# Recognition of Shewanella FliT by a helical minibinder

The surface covered by the binder was a largely helical face of FliT, the Shewanella flagellar chaperone for FliD. It mixed leucine, isoleucine and valine side chains with polar and charged groups. An 87-residue minibinder lay across it, mainly through its second helix.

Target sequence: MVEVGVNEYINLLDDINSKALLVLDKINSVSAEDELSSSLVQELHELIEKRATLLQALVSDDDFTDREALEHQLILSQRLTVKSKKVLSHRLSLLHSNTAAKRQIKAYQAIESNR

Starting binder: LKKLIIKLIKLQKLLKKKMSIITKKKKKKKKDDDDDEAEEEVLEALVEAFEAQEVYLEVYLNGEDDDELKEKIEEKIEELEEELKKA

Co-folded model of the target and the binder:
């Protein structure tokens, strides 16, 4: 069992992965009429940078031999990638739909004003 | 192994540069005008960062025995280098 240092990185990665999934859920739940919060996106950015640092530290650790733990982190990374892509696609879809709706409302309001 | 680790370090470095540039662009856009797309552009770059971190782990774990993974990291490095040239 590999413990000192490796367990600390794994525990920190697990915490970061959980927080990133939660932030992605929050981003996905922002309504179509609301703008995506800069604080949510900044939080995700900070988590990604911490994750990058931890991953580099983990692969640079000569004492790290727990391949199974790394394979688990890869599975979690794949989940993060898939979820982040779904959330982005959802936000882009809402953005484009909301923009089109705003243009239709403006056109309708212009017509009503001319009656 | 060592050549692969060198490529992993390069990928990480390029990602860090990309995120720094995007952060600077976000700060400027926030002051100027239409921020409908600003946060989604940052989110898109963060999604690319998640993808790159996935490739990073995949190549570290399996890259010595998988020529497709070696090519995958090379392609990602080239993509990021091209993006940074235009920035």
């Amino acid at each position: 069992m590999v413990e000192v240092g490796v367990n600390e990185y794994i525990n920190l990665l697990d915490d970061i992965n959980s927080k990133a999934l939660l932030v992605l859920d929050k981003i996905n739940s922002v309504s179509a009429e609301d703008e995506l919060s800069s604080s949510l996106v900044q939080e995700l950015h900070e988590l990604i940078e911490k994750r990058a640092t931890l991953l580099q530290a983990l692969v640079s650790d000569d004492d790290f031999t727990d391949r199974e733990a790394l394979e688990h982190q890869l599975i979690l990374s794949q989940r993060l990638t898939v979820k982040s892509k779904k959330v982005l696609s959802h936000r882009l879809s809402l953005l484009h739909s909301n923009t089109a709706a705003k243009r239709q409302i403006k056109a309708y309001q212009a017509i009503e004003s001319n009656r | 192994l060592k050549k692969l680790i060198i490529k992993l370090i390069k990928l990480q470095k390029l990602l860090k540069k990309k995120m720094s540039i995007i952060t600077k662009k976000k700060k400027k856009k926030k002051k100027d005008d239409d921020d409908d797309e600003a946060e989604e552009e940052v989110l898109e770059a963060l999604v690319e960062a998640f993808e790159a971190q996935e490739v990073y782990l995949e190549v570290y774990l399996n890259g010595e025995d998988d020529d497709e993974l070696k090519e995958k990291i090379e392609e990602k490095i080239e993509e990021l280098e091209e993006e940074l040239k235009k920035a």

Every structure and every effect on binding described here came from computation, not experiment. Each round made changes to the best binder so far, called the template, and was judged against it.

## 1. E40Y/V47Q

The binder carrying E40Y/V47Q matched the template in predicted binding. In helix 2, Glu40 had formed a salt bridge with target Arg91. Tyrosine gave this up but packed against that arginine and Leu88, Leu92 and Leu95, perhaps an even trade. Gln47 kept valine's target partners, Ser84, Lys85 and Leu88. Neither change was retained.

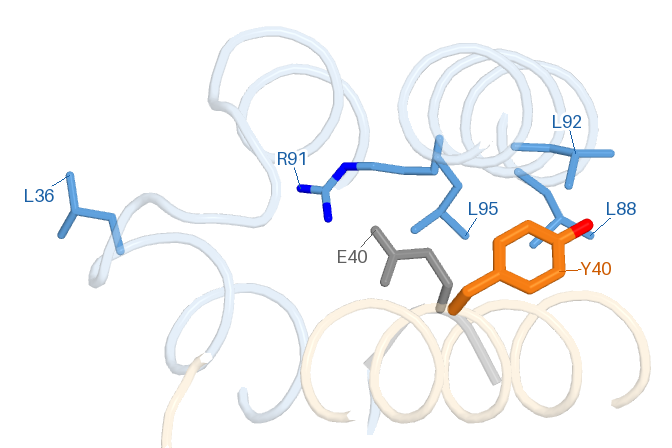
E40Y near target Leu88, Arg91, Leu92 and Leu95, with the old side chain gray, the new one orange and target residues blue. Each close-up shows one of several predicted models, with close polar atoms joined by dashes; some don't hold up in repeat predictions, and the text doesn't count them.

## 2. K26M/L43I

The K26M/L43I variant's modelled grip was no tighter or looser than before. In helix 1, Lys26 had only grazed target Ser38, whereas methionine packed against Leu36, Ser38 and Val41. Ile43 kept target Leu88 and exchanged Ile27 for Leu36 and Arg91. The binder's Glu40 lost its salt bridge, possibly offsetting the new packing. The template stood.

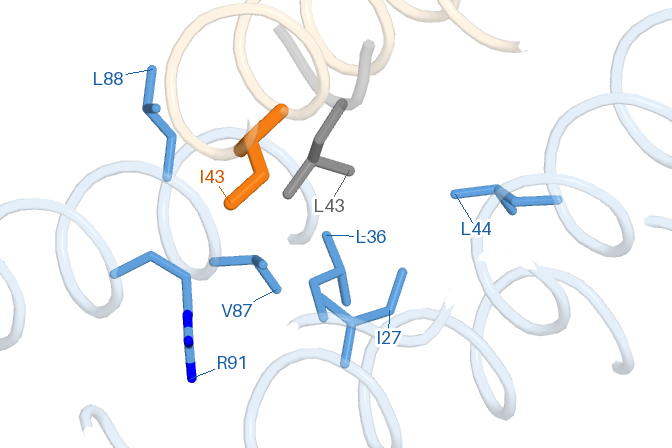
L43I among target Ile27, Leu36, Leu88 and Arg91.

## 3. Q53L/Y56I

The Q53L/Y56I variant was computed to be a far weaker binder and was discarded. In helix 2, Gln53 had hydrogen-bonded to target Arg51 and the Ile48 backbone, while Tyr56 rested on Leu55 and Val59. Leucine cannot make such side-chain bonds, and isoleucine lacks tyrosine's broad ring. Either loss could have mattered, but the variant had no reliable pose to inspect.

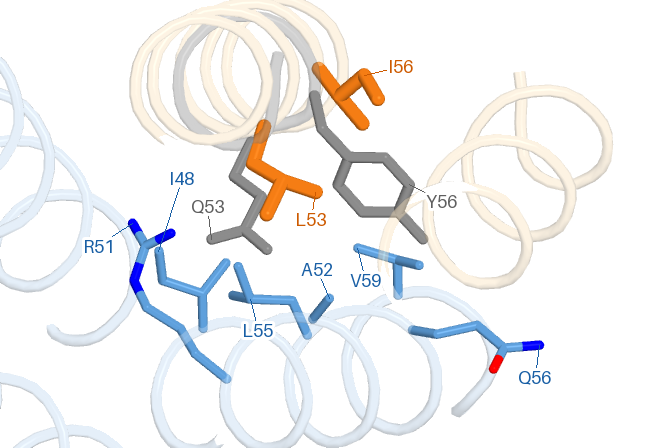
Q53L/Y56I with target Ile48, Arg51, Leu55 and Val59.

## 4. F50M

According to the prediction, F50M made the binder no better or worse at holding the target. Phe50 had occupied a mostly hydrophobic site formed by target Leu44, Ile48, Leu80 and Ser84. Flexible methionine reached the same residues, suggesting that nonpolar bulk mattered more than aromaticity. Phenylalanine stayed.

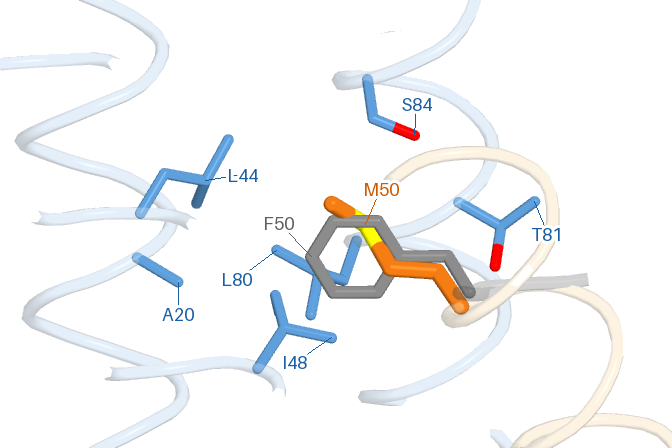
F50M beside target Leu44, Ile48, Leu80 and Ser84.

## 5. F50W/E51D

The effect of F50W/E51D was to reduce predicted binding. Tryptophan lost target Leu44, reached Ala20 and Arg51, and hydrogen-bonded to Ser84. The shorter Asp51 lost glutamate's salt bridge to target Lys85 and only brushed Thr81. An oversized ring or an acid with too little reach could have been responsible. Both were dropped.

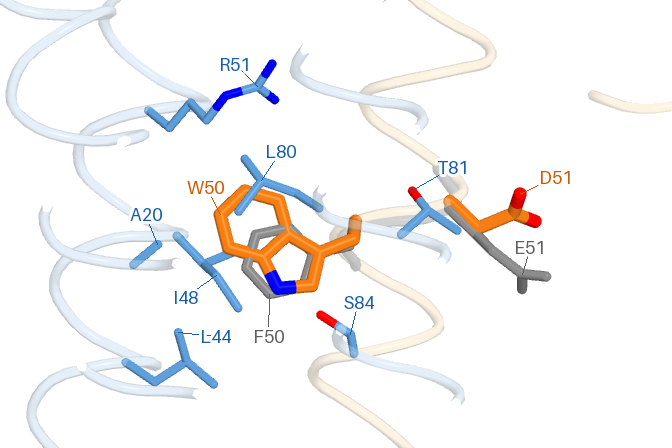
F50W/E51D with target Ala20, Leu44, Ile48, Arg51, Thr81 and Ser84.

## 6. Y60K

The binder carrying Y60K outperformed the template in predicted binding. Near the end of helix 2, lysine preserved tyrosine's packing on target Val59 and Leu70 and added hydrogen bonds to the backbone of Asp61 and Phe64 in a target loop. Lysine probably suited this site because its hydrocarbon stem could pack while its amino group reached backbone carbonyls. This variant became the template.

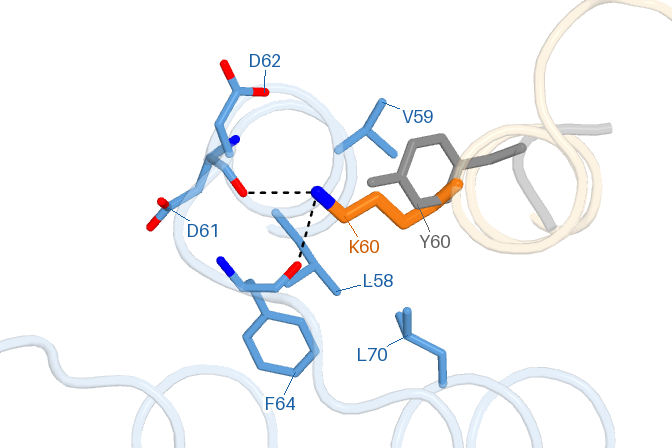
Y60K near target Val59, Asp61, Phe64 and Leu70.

## 7. E40I

With E40I, the modelled grip was essentially unchanged. In this template, Glu40 lay against target Leu92 and Leu95 without a salt bridge; isoleucine touched Leu88, Arg91 and Leu92. As in round 1, a more hydrophobic residue here brought no evident gain, suggesting a permissive position. Glutamate remained.

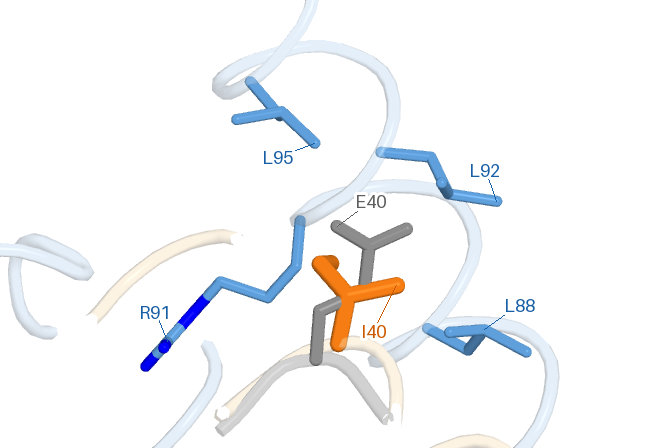
E40I beside target Leu88, Arg91, Leu92 and Leu95.

## 8. M19Y

The M19Y variant seemed no different as a binder in the model. Tyrosine kept methionine's packing from helix 1 onto target His45 and added a hydrogen bond to Gln42. That bond may have done little more than replace bonds to water. The change was not adopted.

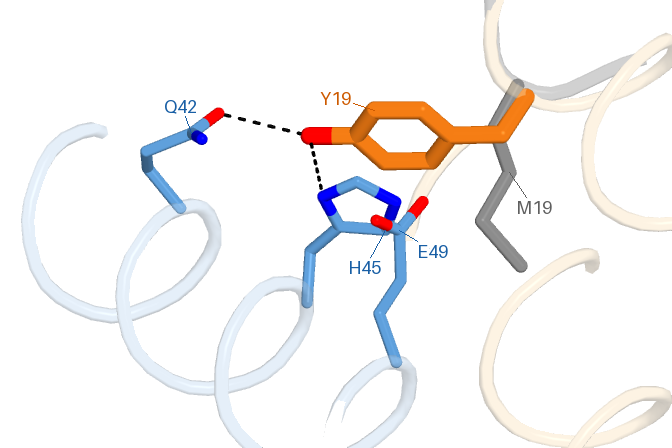
M19Y near target Gln42 and His45.

## 9. I9F/D36Q

According to the prediction, I9F/D36Q made the binder better at holding the target. Phe9, in helix 1, packed on target Gln56 as isoleucine had. In helix 2, Asp36's salt bridge with target Lys102 gave way to a glutamine hydrogen bond with Glu33. A neutral amide may have suited this acidic neighborhood, though the larger ring could also have contributed. Both changes entered the template.

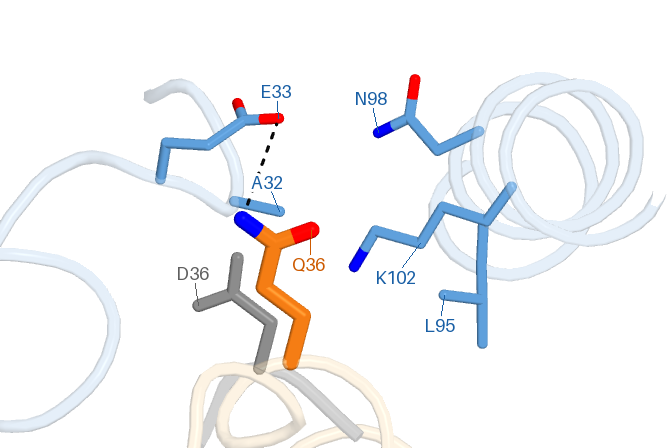
D36Q near target Ala32, Glu33 and Lys102.

## 10. L43I/V47I

The L43I/V47I pair lowered predicted binding and was rejected. Position 43 kept target Arg91 but exchanged Val41 for Leu88. Ile47 retained Leu88 while losing valine's contacts with Ser84 and Lys85. Because L43I had been tolerated in round 2, suspicion fell on position 47, although the template and companion change both differed.

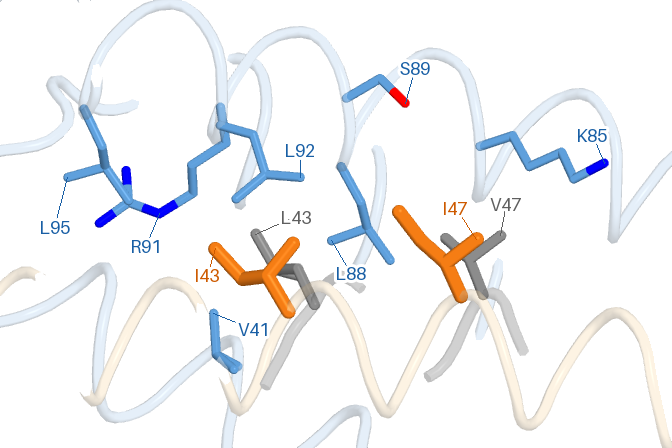
L43I/V47I with target Val41, Lys85, Leu88 and Arg91.

## 11. I21K

The binder carrying I21K fell far short of the template in predicted binding. Neither residue at this helix 1 position made steady contact with the target, so the contacts did not explain the loss. A charge replacing a hydrophobic side chain may have disturbed the binder's own packing. Isoleucine was kept.

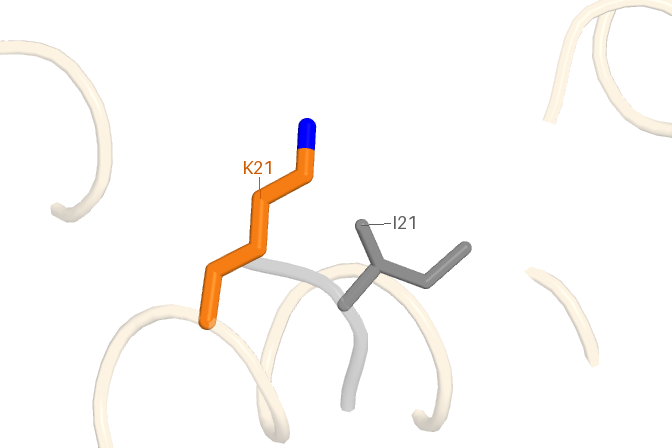
I21K, with the old binder laid onto the new pose and no target residue close enough to draw.

## 12. I6A/K26M

The modelled grip of I6A/K26M was looser than the template's. Position 6, in helix 1, had no steady target contact before or after. Unlike in round 2, Lys26 had been hydrogen-bonded to target Ser38, which methionine merely grazed. Losing that bond, or internal packing from Ile6, might have caused the decline. Neither change was kept.

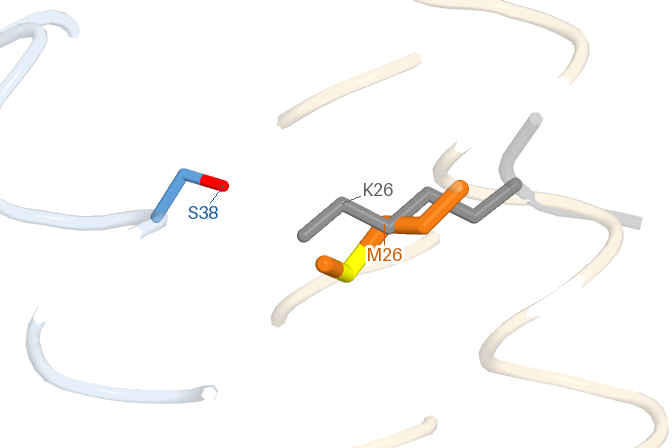
K26M beside target Ser38.

## 13. K7R/T23V

The K7R/T23V variant was modelled as a stronger binder and became the template. Both positions lay in helix 1. Arg7, like lysine, made no lasting target contact, and Val23 only brushed target His45, which threonine had not steadily touched. Elsewhere, binder Gln12 regained packing on target Ala52. These modest shifts did not clearly explain the gain or assign it to either change.

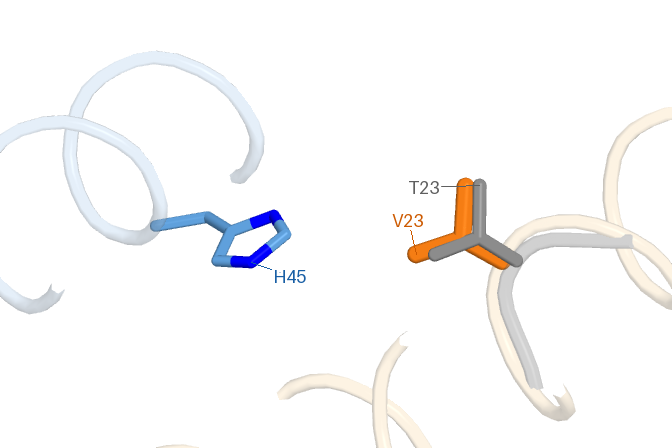
T23V near target His45.

## 14. K26M/L61I

According to the prediction, K26M/L61I made the binder worse at holding the target. Met26 packed on target Leu36 and Val41 but again gave up the Ser38 hydrogen bond. At the end of helix 2, Ile61 kept leucine's backbone hydrogen bond to target Arg67 and its packing on Leu70, Glu71 and Leu74, but no longer packed on Arg67. Either loss might have counted, and the template stood.

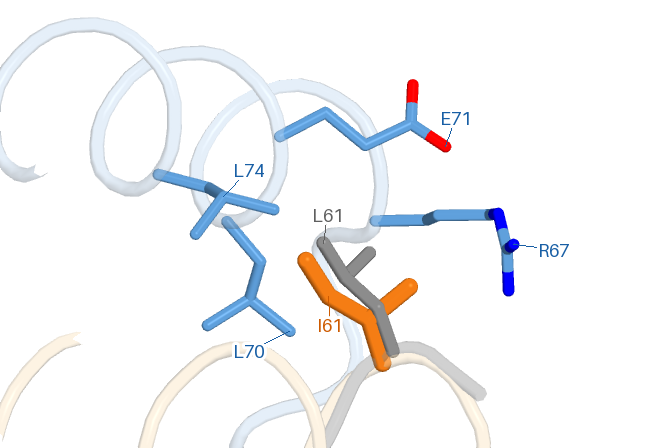
L61I among target Arg67, Leu70, Glu71 and Leu74.

## 15. K30P/V47I

The K30P/V47I combination reduced predicted binding and was set aside. Neither lysine nor proline at position 30, in a binder loop, steadily touched the target, and Ile47 kept valine's partners, Ser84, Lys85 and Leu88. These contacts offered no explanation. Proline may have constrained the loop, although V47I had now appeared in two weaker variants.

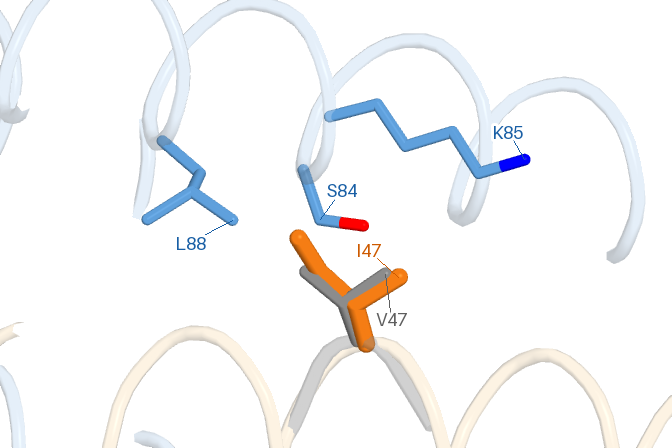
V47I beside target Ser84, Lys85 and Leu88.

## 16. E48Q/L61I

The binder carrying E48Q/L61I greatly underperformed the template in predicted binding and was discarded. Position 48, in helix 2, had no steady target contact in either form. Ile61 again lost packing on target Arg67, and the bond from binder Lys26 to target Ser38 also disappeared. Isoleucine's branch near the backbone may have fitted poorly, but the contacts did not account for so large a decline.

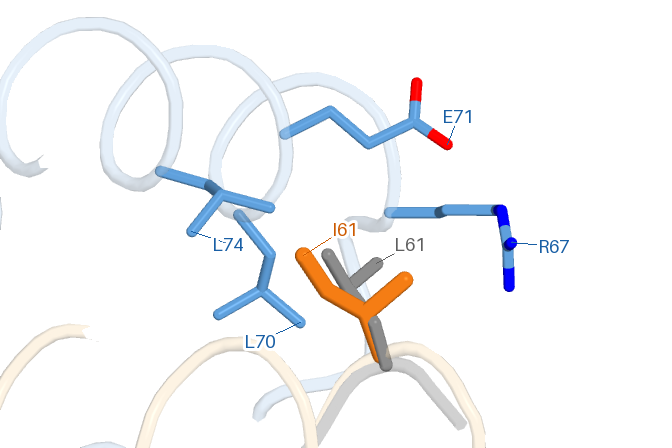
L61I with target Arg67, Leu70, Glu71 and Leu74.

## What the target favored

The best design came from round 13 and carried K7R/I9F/T23V/D36Q/Y60K. It was predicted to bind far better than the starting binder, with a confidently modelled interface.

Final binder: LKKLIIRLFKLQKLLKKKMSIIVKKKKKKKKDDDDQEAEEEVLEALVEAFEAQEVYLEVKLNGEDDDELKEKIEEKIEELEEELKKA

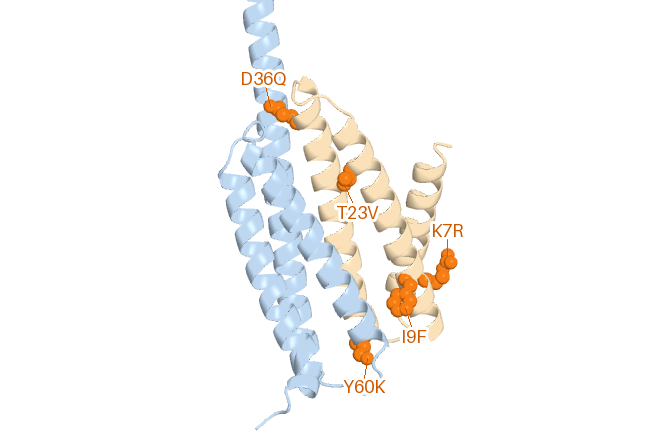
The final complex, with the target pale blue, the binder pale orange and side chains differing from the start as orange spheres.

The predictions favored a hydrophobic stripe along binder helix 2. Leu46 and Phe50 covered target Leu44 and Ile48, Val47 met Leu88, and Leu57 and Leu61 met Leu74. Position 50 accepted methionine as well as phenylalanine, while positions 19 and 40 tolerated varied side chains.

Polar groups with suitable reach complemented this stripe. The clearest preference, isolated by a single change, was for lysine at position 60, bonding to the target's loop backbone. The favored design also paired binder Gln53 with target Arg51, Glu51 with Lys85, Gln36 with Glu33 and Lys26 with Ser38, and laid Tyr56 and Phe9 against target Gln56, although their separate contributions were unresolved.

The predictions argued most strongly against lysine at position 21 and the pairs Q53L/Y56I and E48Q/L61I. They also disfavored F50W/E51D and, on evidence from paired changes only, isoleucine at 47 or 61 and methionine at 26 once lysine there was hydrogen-bonded. Additional contacts alone did not ensure better predicted binding, and residues outside the interface were not always free to vary.